Designing a minibinder against a bacterial NIPSNAP domain-containing protein

The target is a bacterial NIPSNAP domain-containing protein: MSIVELRQYTLHPGARETLIELFEREFVTGQQDAGITVGGRFRDLDDPDRFVWLRAFPDLTHRRRALEAFYTGPVWRAHREAANATMLDSDDVLLLRGPGYPLPPDAREVGATICVPPDAGAFDAYADRHLNRGHALHRTEHAVNDFPRLPVRTGLDARVWFGPAEPPPWPVLQHLRLEPVRTG

The starting binder is: DDEVEELIDEFDDFDPDDDDAEEDFRRIQRRFRRIIFRLKQRGNRRLAYRLYRRMFQFKRRLGYLFI

Backbone model:
């Protein structure tokens, strides 16, 4: 299990493709060079201004060091103004423990479900029954964020998974219909 | 919307040097998330955009990173 960030960006209207082009060209490789595992990158099919992506780290100590390396490094310095110019909101971030989720090899739609279950035991029973086909189940990492310059959401005890499943017997916080970014 | 104006006032009143600043920022952030979710769910795009812009300005003033 790794430390995983699920990141949901809201961009200025019309700027999502500008961010995606920059991200794929510069930030995927730049983060990898800093020791970050860059996972899936997605367009939200229901919100044309939302970009969703994941990154992973072996543990919190590696996360802090890798983030410091990237955000003081040359790729970020060269491109941060262009990236920030596309943004309305980059702080919708869940800090999780889980297996991560790689960029799918095809462009098929992927569902992602974010749930704050009313009862952890009821969730575990639901998950054992229904989240058993490569759903990549993640849960909130409750440790203090030791890189506070990049805020994460707090106050949630969330579960996150990918792919289709029988809906749980309680409302979910969010369901995302995601289109994988095509790599060139 | 009174709730949006109250949150914007919290941005303006925030003291980064206060002993409670870190906890206060997290509380402000949670309130922001709740309000934005409600506004978007109800289709209140104009007010949501205004709140996004004010939160962005707030974070920039405090030196937070953005990606």
């Amino acid at each position: 299990m790794s430390i995983v960030e699920l990141r949901q960006y809201t961009l200025h209207p019309g700027a999502r493709e500008t961010l995606i082009e920059l991200f794929e060209r510069e930030f995927v490789t730049g983060q990898q060079d800093a020791g970050i595992t860059v996972g899936g990158r997605f367009r939200d099919l229901d919100d044309p201004d939302r970009f969703v992506w994941l990154r992973a780290f072996p543990d919190l100590t590696h996360r802090r060091r890798a983030l410091e390396a990237f955000y003081t490094g040359p790729v970020w310095r060269a491109h941060r103004e262009a990236a920030n110019a596309t943004m309305l909101d980059s702080d919708d971030v869940l800090l999780l423990r889980g297996p991560g989720y790689p960029l799918p090899p095809d462009a098929r739609e992927v569902g992602a479900t974010i749930c704050v279950p009313p009862d952890a035991g009821a969730f575990d029973a639901y998950a054992d029954r229904h989240l058993n086909r490569g759903h990549a189940l993640h849960r909130t990492e409750h440790a203090v964020n030791d890189f506070p310059r990049l805020p994460v959401r707090t106050g949630l005890d969330a579960r996150v998974w990918f792919g289709p499943a029988e809906p749980p017997p309680w409302p979910v916080l969010q369901h995302l219909r995601l289109e994988p970014v095509r790599t060139g | 919307d009174d709730e949006v104006e109250e949150l914007i006032d919290e941005f303006d009143d925030f003291d980064p040097d206060d002993d409670d600043a870190e906890e206060d920022f997290r509380r402000i952030q949670r309130r922001f998330r709740r309000i934005i979710f409600r506004l978007k769910q109800r289709g209140n795009r104009r007010l949501a955009y205004r709140l996004y812009r004010r939160m962005f300005q707030f974070k920039r003033r405090l030196g937070y990173l953005f990606i």

All structures and binding effects here are computed predictions, not measurements.

Is binding impaired by p.Ile67Glu? Yes, it is predicted to be severely impaired. Ile67 ends the binder's tail loop, nestled among the target's Tyr9, Phe23, Phe27, Tyr71, Trp76 and Met87. Glutamate leaves this pocket for a salt bridge with target Arg149, and the binder shifts. A charged side chain probably sits poorly in such greasy surroundings.

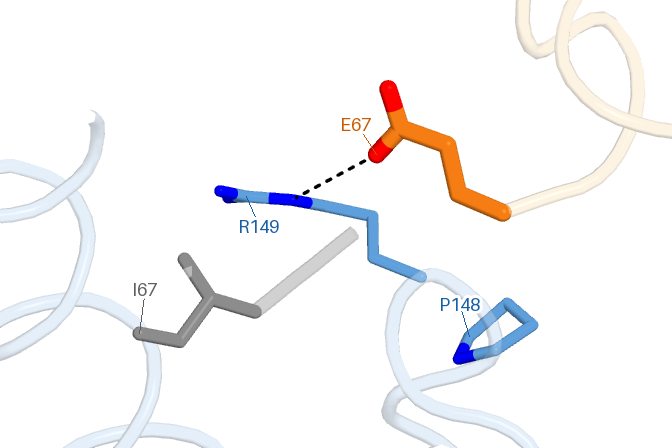
The p.Ile67Glu swap near target Pro148 and Arg149, with the old binder laid onto the new pose, the old side chain gray, the new one orange and target residues blue. Only one of the repeated predictions is pictured each time, with dashes for its possible hydrogen bonds; the text follows the consensus of the predictions, so the two can differ.

With p.Leu65Arg, is binding tightened or loosened? Greatly loosened, by the look of the prediction. Leu65, also in the tail, rests against target Tyr71, Phe147, Arg149 and Leu150, and shares a backbone hydrogen bond with Arg149. Arginine finds no lasting partner, and the binder moves. Lost hydrophobic packing and repulsion from Arg149 are plausible causes.

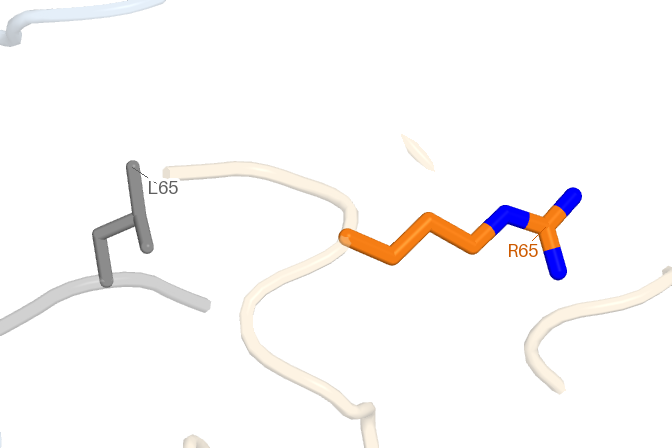
The p.Leu65Arg swap, with the old binder laid onto the new pose and no target residue close enough to draw.

Does p.Arg33Gln cost us anything? Yes, a great deal of predicted binding is lost. From the binder's second helix, Arg33 forms a salt bridge with target Asp89, hydrogen-bonds to the backbone of Asp91 and lies against Asp92 and Arg153. Neutral glutamine keeps only the Arg153 contact, suggesting that this acidic stretch wants a positive partner.

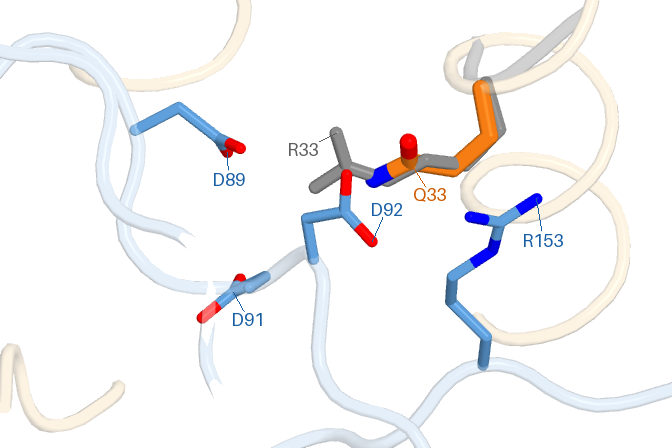
The p.Arg33Gln swap beside target Asp89, Asp91, Asp92 and Arg153.

Should we expect p.Gln29Val to improve, impair or maintain binding? It likely impairs it badly. Gln29, in the binder's second helix, only grazes target Asp91, Pro151, Val152 and Arg153, yet with valine the binder cannot be placed reliably. Such light contacts explain little, though valine branches close to the backbone and may unsettle the helix.

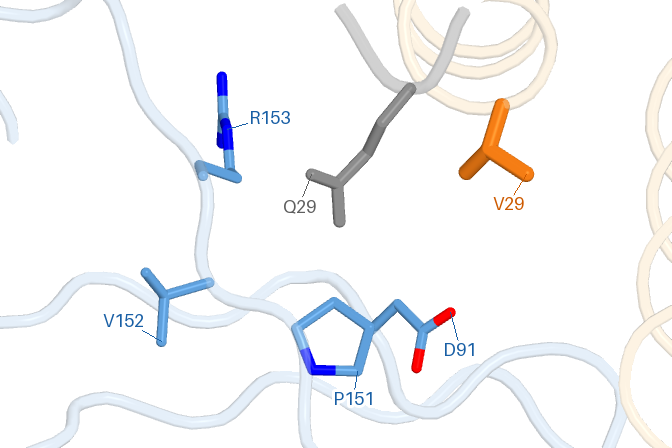
The p.Gln29Val swap with target Asp91, Pro151, Val152 and Arg153.

Is p.Gln57Glu likely to be harmful to binding? No, it is predicted to be beneficial. Position 57 lies in the binder's third helix, and neither residue keeps in touch with the target, so contacts do not explain the gain. The negative charge might steady a helix rich in arginine. Glu57 joins the baseline, the design on which later swaps are made.

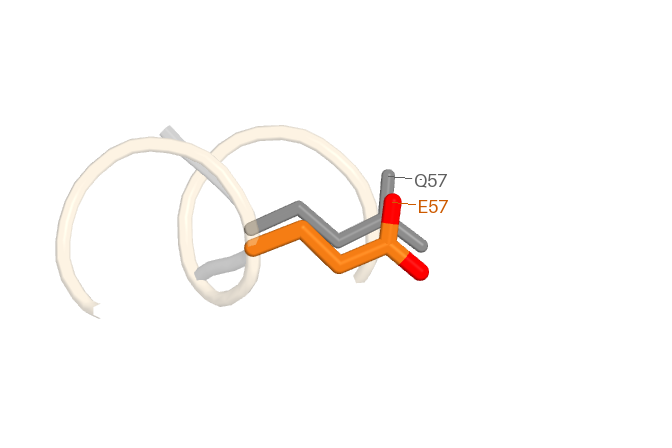
The p.Gln57Glu swap, with no target residue near enough to show.

How does p.Ile67Thr alter the interaction with the target? The modelled interaction is diminished. In this baseline, binder Ile67 touches target Tyr9, Phe27, Trp76 and Met87. Threonine keeps all but Phe27, and its backbone adds hydrogen bonds to target Arg7 and Ser90 alongside the one to Tyr71. These apparently cannot make up for a smaller, more polar side chain in the pocket.

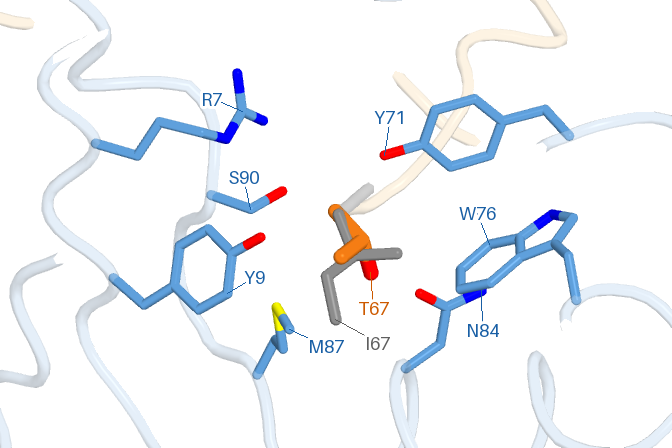
The p.Ile67Thr swap among target Arg7, Tyr9, Tyr71, Trp76, Met87 and Ser90.

Is binding impaired by p.Arg30His? Yes, according to the prediction. Arg30 reaches from the binder's second helix to hydrogen-bond with target Thr154, which histidine merely brushes. Binder Tyr64 also loses touch with target Pro148. Histidine is probably too short to span the gap.

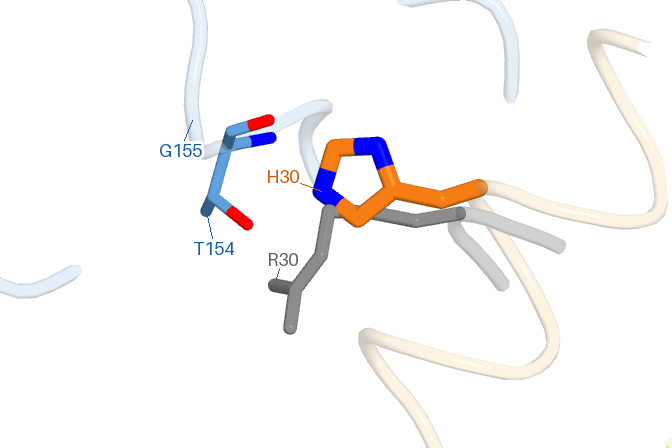
The p.Arg30His swap next to target Thr154 and Gly155.

With p.Arg33Glu, is binding tightened or loosened? Sharply loosened, as modelled. The salt bridge to target Asp89 disappears, and glutamate holds on to nothing in its place. Neighbors on the binder's helix also let go of target Pro151 and Thr154. The target's aspartates likely repel the new acid, which again argues for a positive charge here.

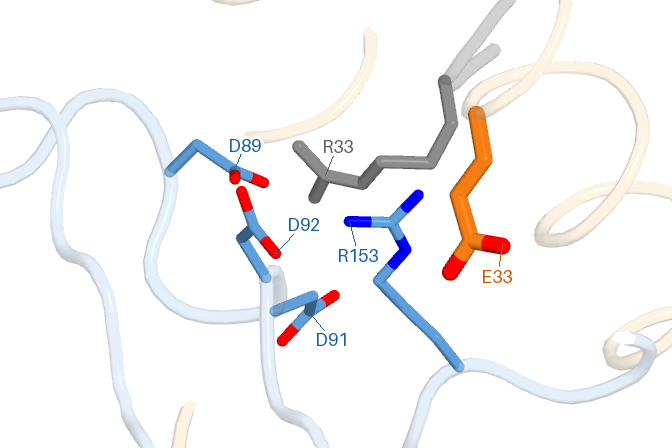
The p.Arg33Glu swap with target Asp89, Asp91, Asp92 and Arg153.

Does p.Gln29Ile cost us anything in binding? Yes, the predicted loss is large. Binder Gln29 skims target Asp91, Pro151 and Val152, whereas isoleucine leaves no trustworthy arrangement of the complex. Like valine, it is nonpolar and branched at its first side-chain carbon, and either property could be the trouble.

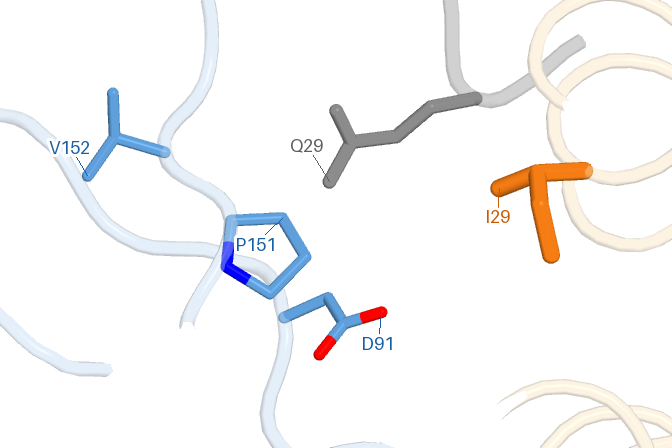
The p.Gln29Ile swap near target Asp91, Pro151 and Val152.

Would p.Arg33His improve, impair or maintain binding? It is expected to impair it heavily. Histidine stays against target Asp92 and Arg153 and also touches Asp91, while binder Tyr52 gains a hydrogen bond to target Thr10. But the Asp89 salt bridge is gone again. A short, mostly neutral ring seems a poor substitute for arginine's reach and charge.

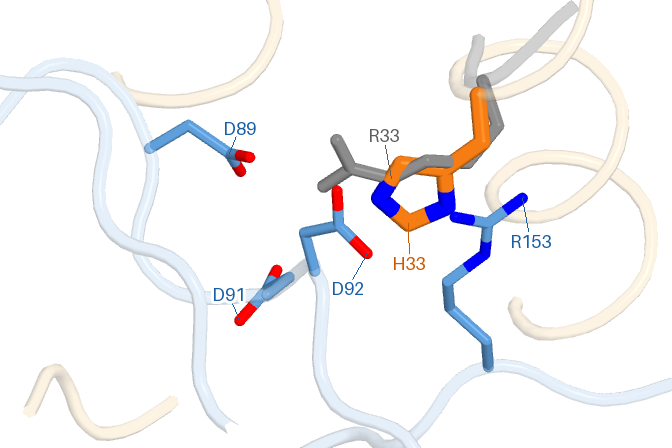
The p.Arg33His swap alongside target Asp89, Asp91, Asp92 and Arg153.

Is p.Tyr64Trp likely to be harmful to binding? Yes, very harmful in the prediction. In the binder's tail, Tyr64 lies along target Pro148, Arg149 and Pro151, while tryptophan meets only Arg149. Some contacts form elsewhere, but binder Lys40 loses its salt bridge to target Asp47, and binder Leu65 leaves target Tyr71. Accommodating a different ring may disturb the wider fit.

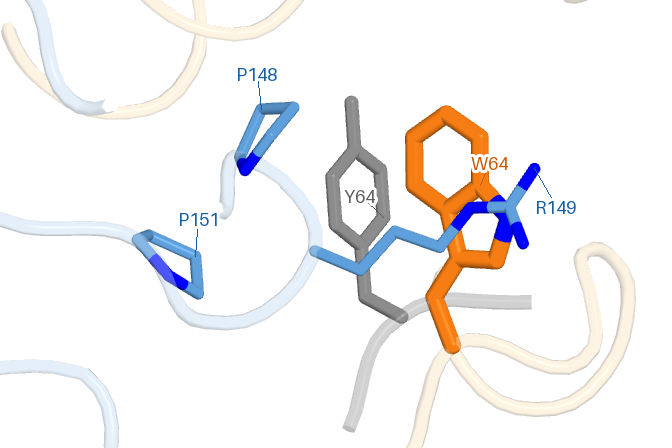
The p.Tyr64Trp swap beside target Pro148, Arg149 and Pro151.

What does p.Ile67Pro do to the interaction? The computed interaction is greatly diminished. The binder's last residue gives up target Tyr9, Phe27 and Met87, instead touching Tyr71 and making a backbone hydrogen bond to Trp76, and the whole binder repositions. Proline's compact, rigid ring probably cannot fill the pocket as isoleucine does.

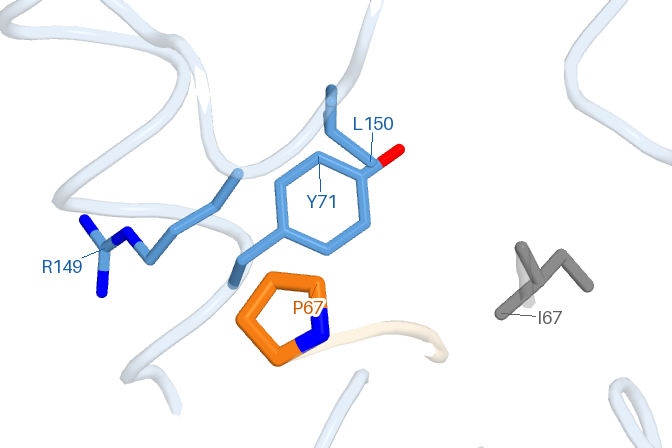
The p.Ile67Pro swap near target Tyr71, Arg149 and Leu150, with the old binder laid onto the new pose.

Is binding impaired by p.Tyr52His? Yes, predicted binding falls steeply. From the binder's third helix, both rings contact target Thr10, Leu88 and Asp89, so the local partners do not explain the drop. Farther away, binder Arg26 and Tyr64 lose contacts while Gln29 gains some. The smaller, more polar ring may cover the same patch less well.

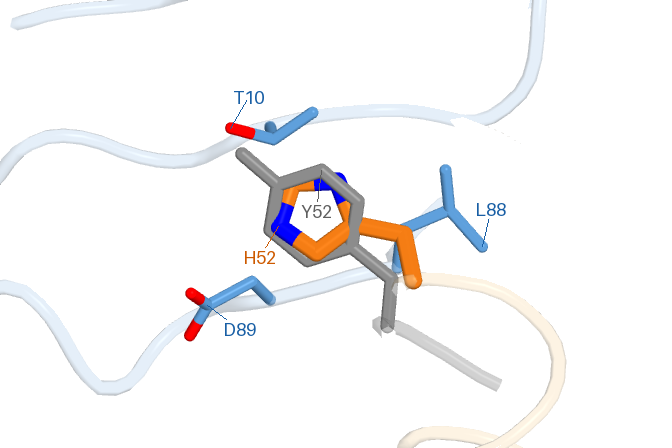
The p.Tyr52His swap with target Thr10, Leu88 and Asp89.

With p.Arg26Trp, is binding tightened or loosened? Much loosened, going by the prediction. Arg26, in the binder's second helix, leans on target Thr154, whereas tryptophan settles against Pro148 and Pro151. Binder Tyr64 loses its own contact with Pro148. Aromatic rings often pair well with prolines, but here the added bulk or lost charge seems to outweigh that.

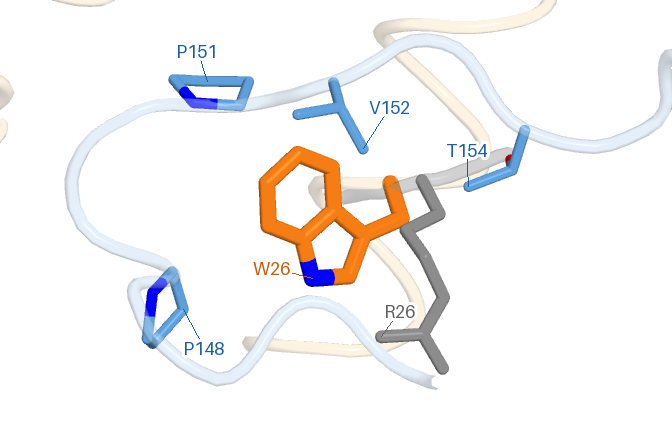
The p.Arg26Trp swap among target Pro148, Pro151, Val152 and Thr154.

Does p.Gln29Asn cost us anything? Yes, modelled binding is weaker. Asparagine keeps the binder's amide on a side chain one carbon shorter, still grazing target Asp91 and Val152 but no longer Pro151. The loss is milder than with valine or isoleucine, hinting that polarity helps and that glutamine's length or comfort in a helix matters too.

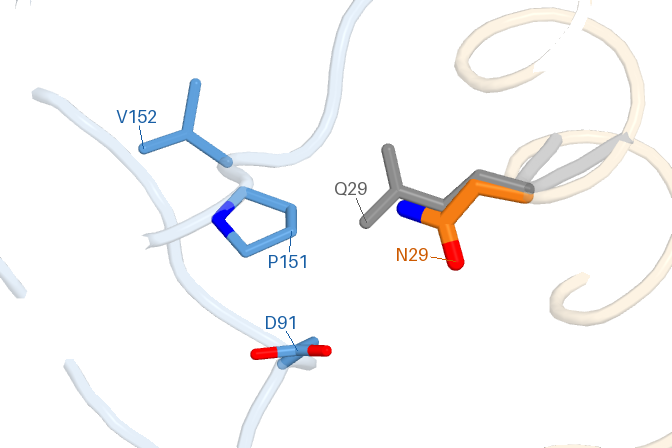
The p.Gln29Asn swap next to target Asp91, Pro151 and Val152.

Should p.Lys59Gly improve, impair or maintain binding? It is expected to impair it severely. Lys59, in the binder's third helix, lies against target Asp91 and forms a salt bridge with it. With glycine, the binder's placement becomes uncertain. Glycine removes the charge and tends to destabilize helices, and this step cannot separate the two effects.

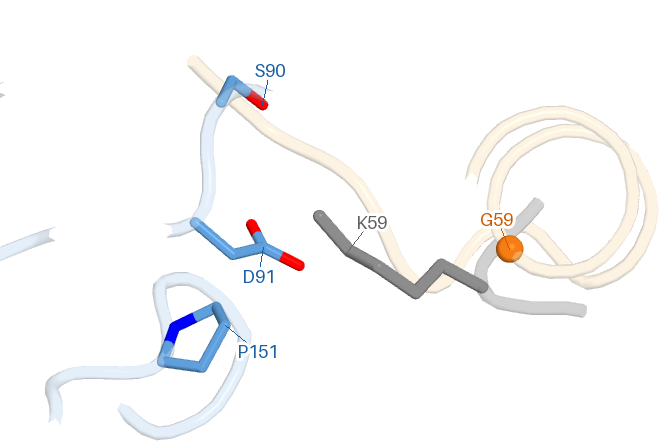
The p.Lys59Gly swap near target Ser90, Asp91 and Pro151.

Is p.Phe56Arg likely to be harmful to binding? No, it is computed to be beneficial. Phe56, in the binder's third helix, touches only target Met87. Arginine keeps that contact, adds Leu88 and hydrogen-bonds to Asn84, so its long stem and polar tip seem to suit this mixed surface. Binder Gln29 also engages target Asp91 and Pro151, although binder Arg26 releases Thr154 and binder Tyr64 releases Pro148 and Pro151. Arg56 joins Glu57 in the baseline.

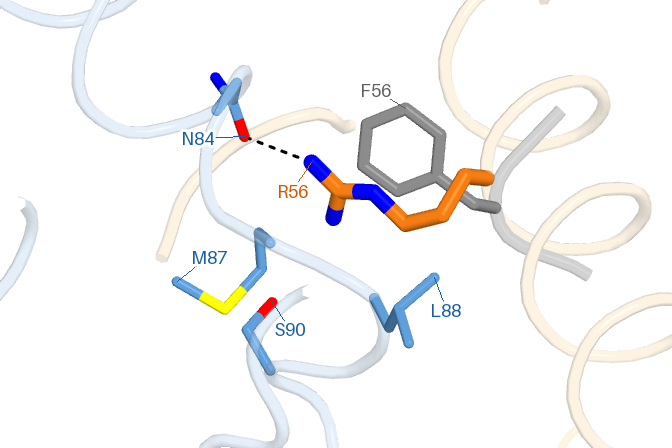
The p.Phe56Arg swap with target Asn84, Met87, Leu88 and Ser90.

How does p.Tyr64Phe alter the interaction? The predicted interaction is diminished. Without its hydroxyl, the binder's ring still rests on target Arg149, so the local contact offers no clear reason. Elsewhere, binder Phe32 parts from target Asp89 and binder Ile67 from target Ala83, perhaps reflecting a subtle change in fit. This step leaves the baseline unchanged.

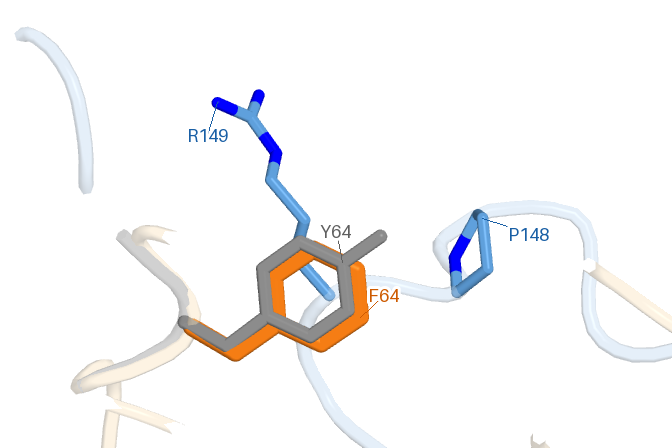
The p.Tyr64Phe swap beside target Pro148 and Arg149.

The best design carries p.Phe56Arg + p.Gln57Glu and is predicted to bind far better than the start, with a confidently modelled interface: DDEVEELIDEFDDFDPDDDDAEEDFRRIQRRFRRIIFRLKQRGNRRLAYRLYRRMREFKRRLGYLFI

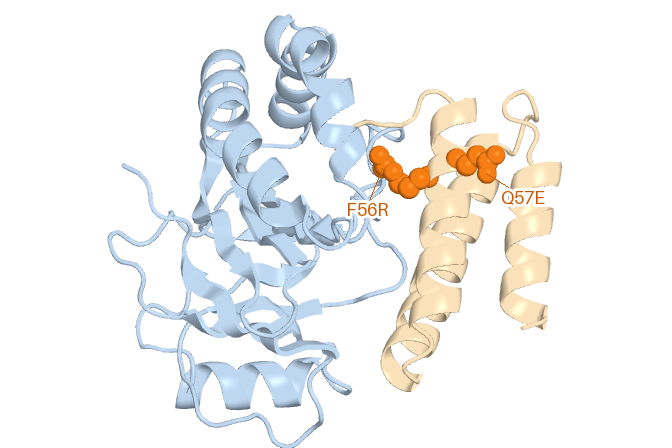
The whole final complex, with the target pale blue, the binder pale orange and the side chains that differ from the start as orange spheres.

For this target, the predictions favor a hydrophobic tail. Binder Ile67 fills the pocket around target Tyr9, Trp76 and Met87, and outperforms glutamate, threonine and proline. Leucine is preferred to arginine at binder position 65, although in the final complex it is binder Phe66 that covers target Tyr71, Phe147 and Leu150. Tyrosine beats the other rings tried at binder positions 52 and 64.

They also favor long, positive side chains facing the target's acids: binder Arg33 with Asp89, binder Lys59 with Asp91 and, though never swapped, binder Lys40 with Asp47. Long hydrogen-bonding side chains suit binder positions 29, 30 and 56, where glutamine reaches target Asp91 and the arginines reach Thr154 and Asn84. Binder Glu57 helps without a direct contact. What the predictions discourage is charge or polarity in the tail's pocket, a neutral or acidic residue at 33, branching at 29, histidine at 30, tryptophan at 26 and glycine at 59.